# Replacements in an antibody Fv against an archaeal toxin

The target was a toxin from Archaea, or possibly one domain of it.

Target sequence: MITWKNKPLIPDHNRNADGEMVELGLEIYQVIELLETGAEISRRKKGIIEKWCHRGQSIYIVAVEDYEDYWLIRHVGKIRATKDKLKIMRGEHHA

Starting Fv, numbered sequentially along each chain: VH: QVQLVQSGAEVKKPGASVKLSCKASGYTFTKYFIHWVRQAPGQSLEWLGWIEPKFNIIQYSQKFQDRVTITRDTSARTSYMELSSLRSGDTAVYFCARDEGGRLRGVLIYWGKGTLVTVSS VL: DIQMTQSPDSLAVSLGERATINCKSSQSLYSKSHKGNRLAWYQQKPGQPPKVLIYWASDRASGVPDRFSASGSGTDFTLTISSLQAADVAVYYCHQFSPLSQTFGQGTKVEIK

Predicted complex (target, then binder):
Amino acid sequence: MITWKNKPLIPDHNRNADGEMVELGLEIYQVIELLETGAEISRRKKGIIEKWCHRGQSIYIVAVEDYEDYWLIRHVGKIRATKDKLKIMRGEHHA
Amino acid sequence: QVQLVQSGAEVKKPGASVKLSCKASGYTFTKYFIHWVRQAPGQSLEWLGWIEPKFNIIQYSQKFQDRVTITRDTSARTSYMELSSLRSGDTAVYFCARDEGGRLRGVLIYWGKGTLVTVSS
Amino acid sequence: DIQMTQSPDSLAVSLGERATINCKSSQSLYSKSHKGNRLAWYQQKPGQPPKVLIYWASDRASGVPDRFSASGSGTDFTLTISSLQAADVAVYYCHQFSPLSQTFGQGTKVEIK
Repeated sequence: MITWKNKPLIPDHNRNADGEMVELGLEIYQVIELLETGAEISRRKKGIIEKWCHRGQSIYIVAVEDYEDYWLIRHVGKIRATKDKLKIMRGEHHA
Repeated sequence: QVQLVQSGAEVKKPGASVKLSCKASGYTFTKYFIHWVRQAPGQSLEWLGWIEPKFNIIQYSQKFQDRVTITRDTSARTSYMELSSLRSGDTAVYFCARDEGGRLRGVLIYWGKGTLVTVSS
Repeated sequence: DIQMTQSPDSLAVSLGERATINCKSSQSLYSKSHKGNRLAWYQQKPGQPPKVLIYWASDRASGVPDRFSASGSGTDFTLTISSLQAADVAVYYCHQFSPLSQTFGQGTKVEIK
């Protein structure tokens, strides 16, 4: 079983993260690549990590939650890579 | 109604392999894990592993990981468990069970009737 | 692996009397993310698969009579049958249901005295 940060990933079947992966053509190993290469976006909830990955005209989004023994994939998505979104990824939040 | 229908009894010699099936009905097969659990005569239950059937995510018991293989065929709504290098201590009833997902992940509510595997020379 | 030890191995109780089964785990079963203990209790009668009675240490499964109750936390857990009936003659198992490794106790056989 392939892992990220020493824990496997399991899609959230209740929130339709499994369906989102199918729509985007993503397998588990590709979600891990997005997690490894993506820019971490502001902390939402303790134990939740959100990554944005710029790919061409799109930004791929992955959100995972720490379930102690595994990562729950809460969401995968694809949005248009607008200038505002790219600023967010580059840390141009200037906080 | 959730139903798990298991394959028929097997008699095997030591050193052989056995492949058991568990056909699911009454729910969306890819939304729930299938667990495999065995019970030797007069003994406790032993968990063998589970499969998440959508993305083929599999967790094995450390005790059995070298000999057990769990698979599925999503179009047939069926999980399989294969145990290799059989020995007399593998004589047991082998159950499949579905967990409930979410907060009830790992809680085994729906069970098959079990398949008896007898290993004798 | 988390070891699960039940006591007693067998128990004889008169009809209508209280039966108490204990289960100890080698590690805490408390889950911070779920705010509960990953412990379930199963009843098994001859020739049948197990039937879940209790999950999350104290929550009764649907259709389970209220004479079945359970408590405990961390490493120490108890199943109680408040008034034993003939239908309760069975073997009872505790189960820790960690996602990566699951373990059952050795079982407790409950009989009518």

All structures and binding outcomes here came from a prediction model, not from measurement.

## 1. VL Ser98Asn

VL Ser98Asn left predicted affinity about where it was. In CDR-L3, the serine had formed a hydrogen bond with target Asp69, and the asparagine did the same. One small polar side chain apparently stood in for another. VL Ser33 also came to rest against target Glu68, but the starting design remained the template, the best design so far and the basis for the next mutant.

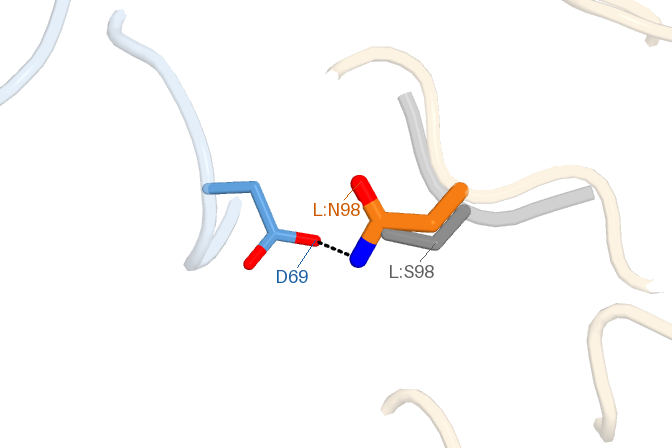
VL Ser98Asn beside target Asp69, with the old side chain in gray, the new one in orange and the target in blue. These views use one predicted model apiece and draw its polar contacts as dashes; the text follows the consensus of the predictions, so the two can differ.

## 2. VH Gly101Leu

The calculation strongly favored VH Gly101Leu. The glycine, in CDR-H3, had made no lasting contact with the target, whereas leucine lay against target His13 and Asn14. Even polar residues offer flat faces that a nonpolar side chain can cover, which probably explained the gain. Elsewhere, VH Lys31 settled against target Asp18 and VL Ser33 hydrogen-bonded to target Glu68. This mutant became the template.

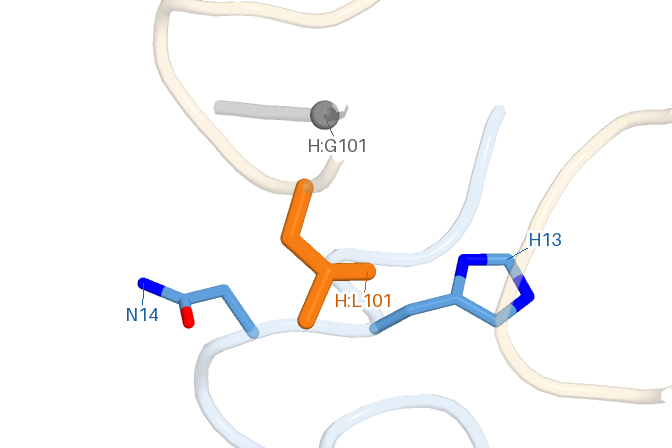
VH Gly101Leu with target His13 and Asn14.

## 3. VH Glu52Leu + VL His34Ser + VL Ser98Gly

With VH Glu52Leu + VL His34Ser + VL Ser98Gly, predicted affinity was far lower. In the template, VH Glu52 had touched and hydrogen-bonded to target His13, VL His34 had leaned on target Tyr67, and VL Ser98 had bonded to target Asp69. The replacements removed two hydrogen-bonding side chains and a ring at once. The model could not place the mutant reliably, so the most costly change could not be identified. The template was kept.

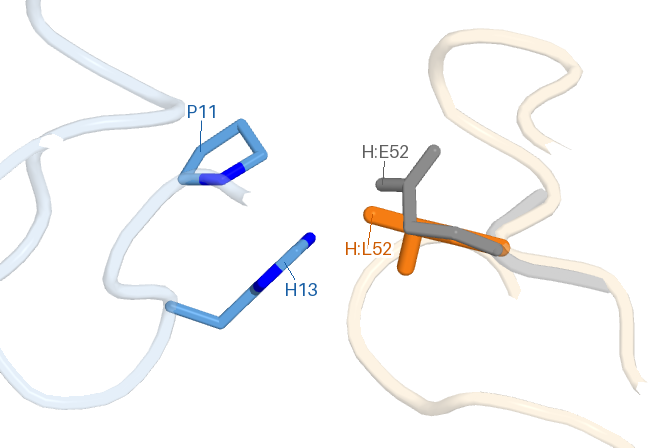
VH Glu52Leu, laid onto the earlier design's pose, with target Pro11 and His13.

## 4. VH Arg105Leu + VL Pro99Leu

VH Arg105Leu + VL Pro99Leu was favored by the calculation. The CDR-H3 arginine had only grazed target His13, while its replacement reached target Tyr70, whose ring is a natural partner for leucine. In CDR-L3, Leu99 kept the proline's contact with Tyr70 and added a backbone hydrogen bond to target Asp69, plausibly because it has the backbone NH that proline lacks.

VH Trp50 and VH Ile57 also gained contacts with target Pro8 and Ile10, respectively, though VH Lys31 and VH Glu52 lost some packing. The two replacements could not be credited separately, and both entered the template.

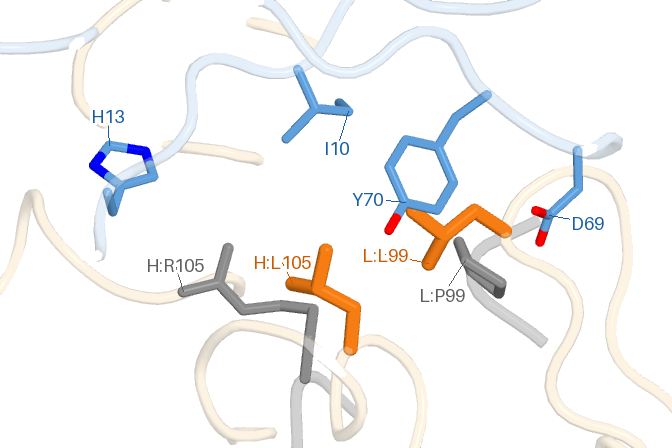
VL Pro99Leu and VH Arg105Leu with target Ile10, His13, Asp69 and Tyr70.

## 5. VH Lys31Arg + VH Leu101Val + VL Arg38Ile

Predicted affinity was lower for VH Lys31Arg + VH Leu101Val + VL Arg38Ile. In CDR-H1, arginine traded the lysine's packing against target His13 and salt bridge to target Asp18 for a hydrogen bond to the His13 backbone. The shorter VH Val101 still touched target Asn14 but no longer His13.

VL Arg38, in CDR-L1, had bonded to the backbone of target Tyr67 and formed salt bridges with target Glu68 and Asp69. Isoleucine offered nothing to this acidic loop. Any of these losses could have mattered, and a new salt bridge from VH Lys54 to Asp18 did not offset them. The template stayed.

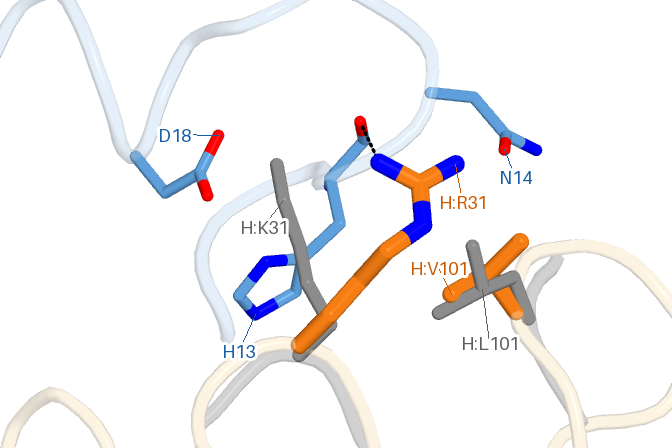
VH Lys31Arg and VH Leu101Val with target His13, Asn14 and Asp18.

## 6. VH Lys54Gln + VH Leu105Met + VL Leu99Arg

VH Lys54Gln + VH Leu105Met + VL Leu99Arg gave a higher predicted affinity. In CDR-H2, the lysine had only skimmed target His13 and Val22, while glutamine sat against Val22. VH Met105 gave up target Tyr70 and merely brushed target Asn14. VL Arg99 left Tyr70 and lost the backbone bond to target Asp69, lying instead along target Glu68 and Asp69. Its positive charge may have suited those acids, although no salt bridge appeared.

VH Lys31 gained hydrogen bonds to target His13 and Asn16, and VH Phe33 met His13, while VH Trp50 and VH Leu101 shed contacts. The source of the gain was unclear, and all three replacements were carried forward.

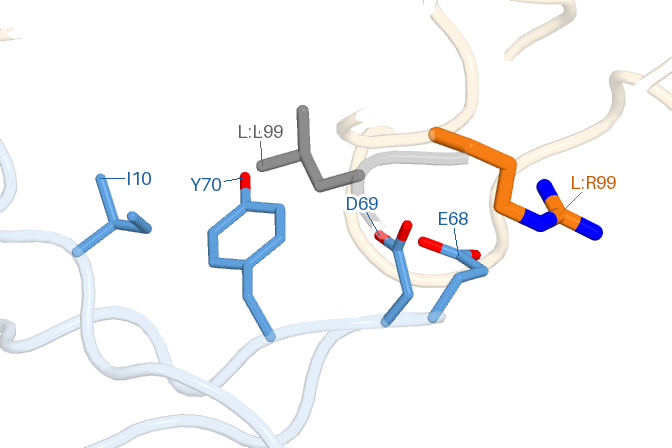
VL Leu99Arg with target Ile10, Glu68, Asp69 and Tyr70.

## 7. VH Phe55Tyr + VL Arg99Pro

The calculation strongly disfavored VH Phe55Tyr + VL Arg99Pro. The CDR-H2 phenylalanine had nestled among target Pro11, Asp18 and Met21. Tyrosine lost Pro11, added target Val22 and Glu27, and hydrogen-bonded to the target backbone at Asp18, Val22 and Leu26. Burying a hydroxyl costs its bonds to water, so these additions need not have been a net benefit.

VL Pro99 moved from target Glu68 and Asp69 back to Tyr70, and hydrogen bonds from VH Gly102, VL Ser33 and VL Leu100 vanished. Either replacement could have been responsible, and neither was kept.

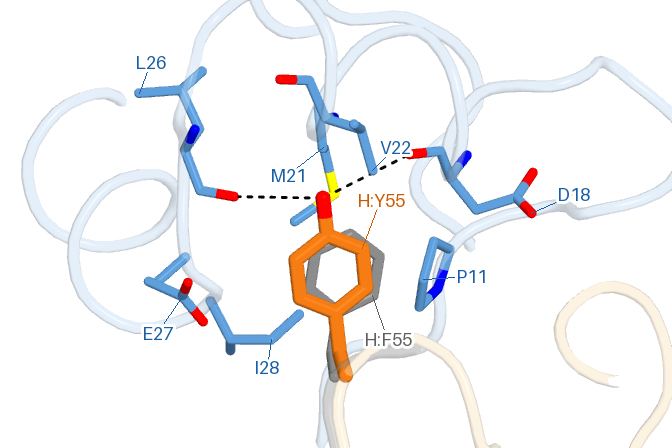
VH Phe55Tyr with target Pro11, Asp18, Met21, Val22, Leu26, Glu27 and Ile28.

## 8. VL Ser33Asp + VL Leu100Phe

For VL Ser33Asp + VL Leu100Phe, predicted affinity fell. In CDR-L1, aspartate kept the serine's contact with target Tyr67 but moved its hydrogen bond from the backbone of target Asp66 to that of Glu68. It also put a negative charge beside an acidic loop, and VL Ser31 and VL Lys32 lost their bonds to Glu68.

In CDR-L3, phenylalanine kept the leucine's packing with target Pro8, Asp69 and Tyr70 and extended to target Met1 and Ile10, but lost the backbone bond to Asp69. The wider coverage did not rescue the pair, and the template was unchanged.

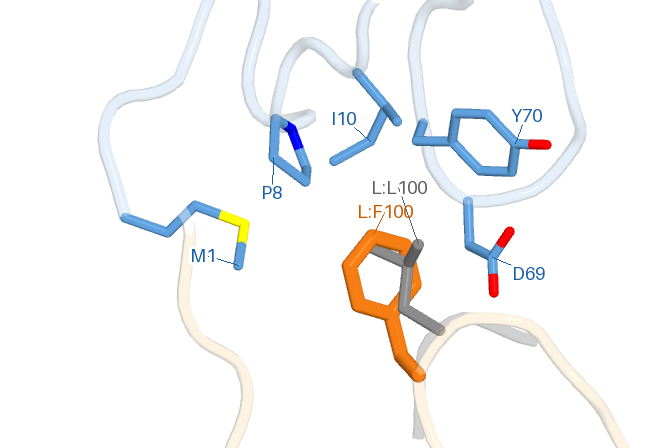
VL Leu100Phe with target Met1, Pro8, Ile10, Asp69 and Tyr70.

## 9. VL Leu100Ser

VL Leu100Ser lowered predicted affinity sharply. Serine kept the backbone hydrogen bond to target Asp69 and added a side-chain bond to it, but gave up all the leucine's packing with target Pro8, Asp69 and Tyr70. Some VH contacts, including Phe33 with target His13, also disappeared. As a lone replacement, it suggested that nonpolar bulk here was worth much more than an extra hydrogen bond. The template retained leucine.

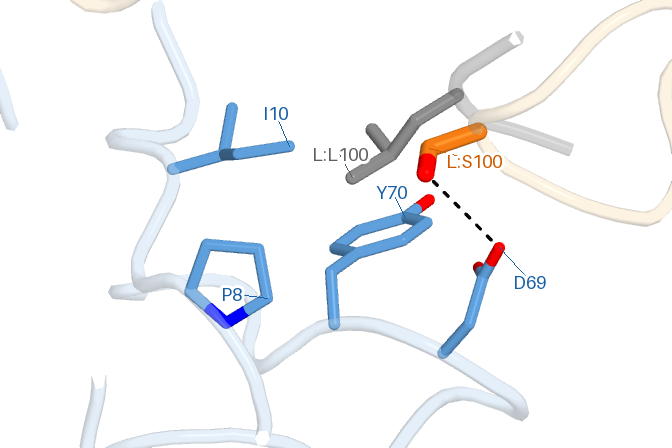
VL Leu100Ser with target Pro8, Ile10, Asp69 and Tyr70.

## 10. VH Gly102Tyr + VL Arg99His

VH Gly102Tyr + VL Arg99His was heavily disfavored by the calculation. The CDR-H3 glycine had made a backbone hydrogen bond to target Asn14, while tyrosine only rested against that residue. Glycine permits backbone shapes that other residues resist, and the bond may have needed one. VL His99, shorter than arginine and mostly neutral, left target Glu68 and Asp69 for Tyr70, which VL Leu100 stopped touching. The two effects could not be separated, and the template stood.

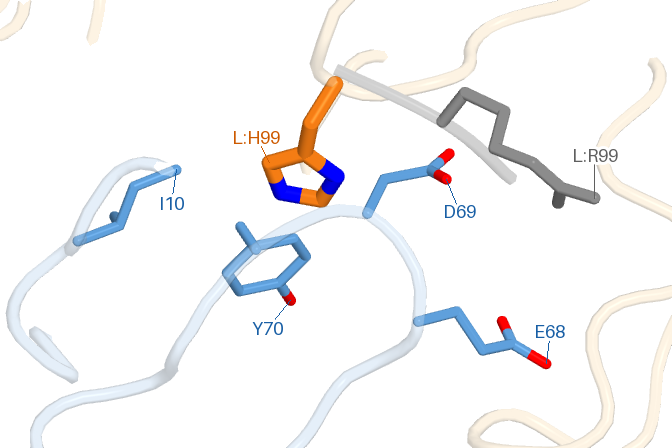
VL Arg99His with target Ile10, Glu68, Asp69 and Tyr70.

## 11. VH Lys31Arg + VH Phe55Val + VL Ser33Asn

Predicted affinity dropped steeply with VH Lys31Arg + VH Phe55Val + VL Ser33Asn. VH Lys31 had engaged target His13, Asn16 and Asp18, but arginine kept only a backbone bond to His13, again missing the Asp18 salt bridge. VH Val55 touched the same target Pro11, Asp18 and Met21 as phenylalanine, though presumably with less surface.

VL Asn33 preserved the serine's contacts and added a hydrogen bond to target Glu65. Meanwhile, VL Lys32 lost its bond to target Glu68, and VH Glu52 ended up near the like-charged Asp18. None of the replacements was adopted.

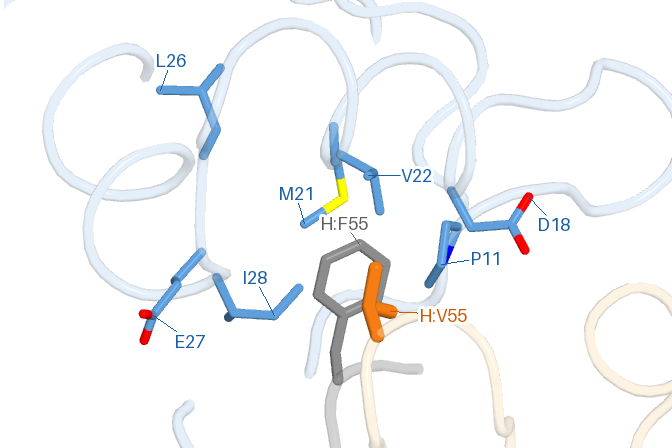
VH Phe55Val with target Pro11, Asp18, Met21, Val22, Leu26, Glu27 and Ile28.

## 12. VL Lys32Glu + VL Phe97Gly + VL Arg99Leu

The calculation disfavored VL Lys32Glu + VL Phe97Gly + VL Arg99Leu. In CDR-L1, Glu32 kept the backbone bond to target Glu68. At CDR-L3 position 97, neither residue made lasting target contact, so any effect was probably indirect, perhaps through loop shape. VL Leu99 exchanged the arginine's packing along target Glu68 and Asp69 for contact with Tyr70 and a backbone bond to Asp69. VH Lys31 and VH Phe33 also lost packing with target His13. The contacts pointed to no single cause, and the template remained.

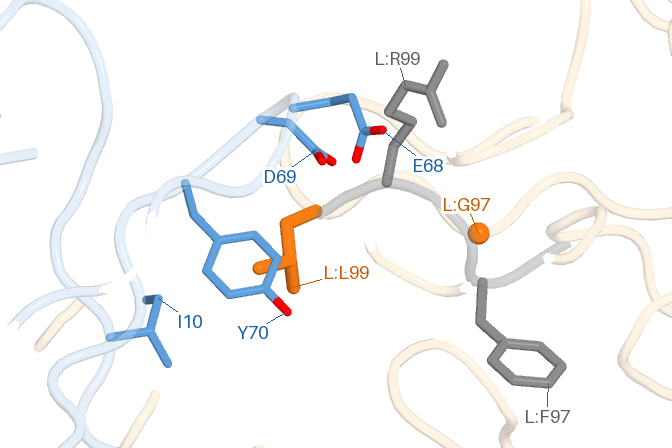
VL Arg99Leu and VL Phe97Gly with target Ile10, Glu68, Asp69 and Tyr70.

## 13. VH Gln54Lys + VH Phe55Tyr + VH Leu101Ser

VH Gln54Lys + VH Phe55Tyr + VH Leu101Ser had a much lower predicted affinity. The original residues had covered target Val22, the Pro11, Asp18 and Met21 patch, and His13, respectively. No trustworthy complex emerged, so new contacts could not be assessed. Shrinking VH Leu101 plausibly undid the second mutant's gain, but the other replacements may have contributed. The template was kept.

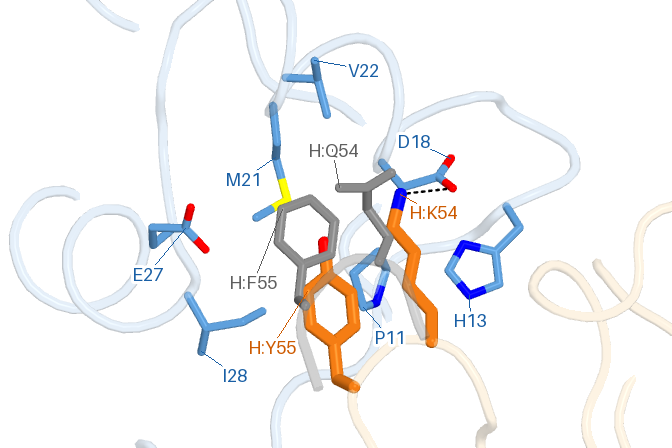
VH Phe55Tyr and VH Gln54Lys with target Pro11, His13, Asp18, Met21, Val22, Glu27 and Ile28.

## 14. VL Lys32Glu

On its own, VL Lys32Glu made little difference to predicted affinity. This position bonded to target Glu68 through its backbone, which probably explained why it tolerated a charge reversal, although VL Ser33 lost its bond to target Asp66. The result suggested that the twelfth mutant's decline owed more to its other two replacements. The template kept lysine.

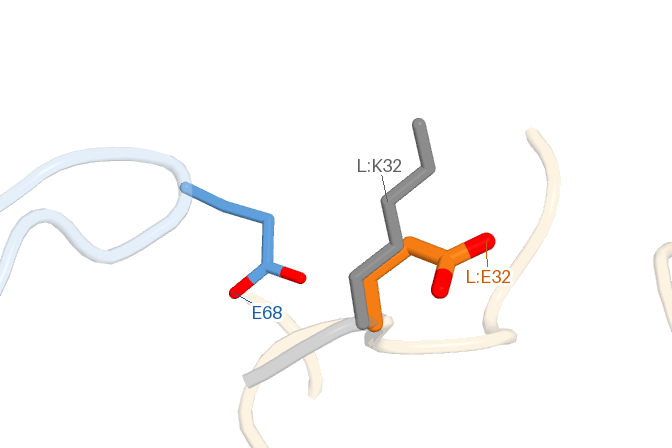
VL Lys32Glu with target Glu68.

## 15. VH Phe55Met + VH Leu101Ser + VL Ser31Tyr

VH Phe55Met + VH Leu101Ser + VL Ser31Tyr was strongly disfavored by the calculation. VH Met55 held target Asp18 and Met21 but lost Pro11, and VH Ser101 no longer reached target His13. In CDR-L1, Tyr31 swapped the serine's hydrogen bond to target Glu68 for packing against Tyr67 and Glu68, while VL Lys32 and VL Ser33 lost their bonds to the same loop. Both ends of the interface appeared to loosen, and the template was unchanged.

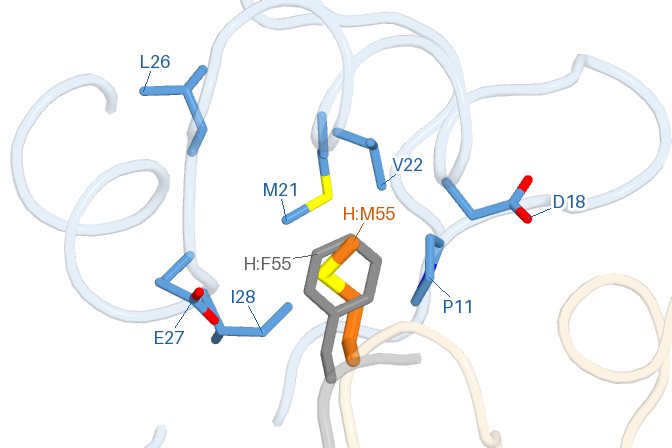
VH Phe55Met with target Pro11, Asp18, Met21, Val22, Leu26, Glu27 and Ile28.

## What the predictions favored

The sixth mutant was the best overall, with a confidently modelled interface and far higher predicted affinity than the start. Its net replacements were VH Lys54Gln + VH Gly101Leu + VH Arg105Met + VL Pro99Arg.

Final sequence: VH: QVQLVQSGAEVKKPGASVKLSCKASGYTFTKYFIHWVRQAPGQSLEWLGWIEPQFNIIQYSQKFQDRVTITRDTSARTSYMELSSLRSGDTAVYFCARDELGRLMGVLIYWGKGTLVTVSS VL: DIQMTQSPDSLAVSLGERATINCKSSQSLYSKSHKGNRLAWYQQKPGQPPKVLIYWASDRASGVPDRFSASGSGTDFTLTISSLQAADVAVYYCHQFSRLSQTFGQGTKVEIK

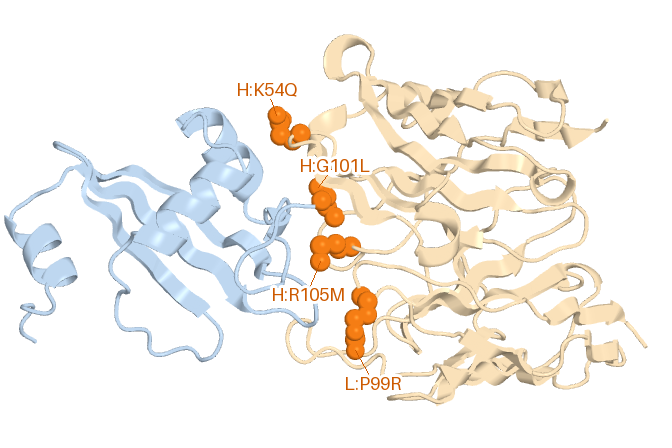
The final complex, with the target in pale blue, the binder in pale orange and side chains that differ from the start as orange spheres.

The clearest preferences, each shown by a lone replacement, were for nonpolar bulk: leucine over glycine at VH 101, against target His13, and leucine over serine at VL 100, against target Pro8, Asp69 and Tyr70.

Evidence for the other positions came from contacts and combined replacements. Around target His13, Asn14 and Asp18, the favored design used VH Lys31 for a salt bridge and hydrogen bonds, VH Glu52 for a side-chain bond and VH Gly102 for a backbone bond. Nonpolar VH Phe33, Phe55 and Ile57 together covered target Met1, Ile10, Pro11, Met21 and Ile28, with VH Gln54 against Val22. The acidic target loop from Asp66 to Tyr70 was met by small hydrogen-bonding serines at VL 31 and 33, a ring at VL 34 and arginine at VL 99. VL Lys32Glu and VL Ser98Asn were tolerated.

The predictions argued against shrinking either key leucine. They also disfavored every mutant that replaced VH Phe55, put arginine at VH 31, enlarged VH Gly102, removed VL Arg38 or added an acid at VL 33, though none of these was tested alone. Extra hydrogen bonds or wider contact did not by themselves mean higher predicted affinity, particularly when existing packing or backbone bonds were lost in exchange.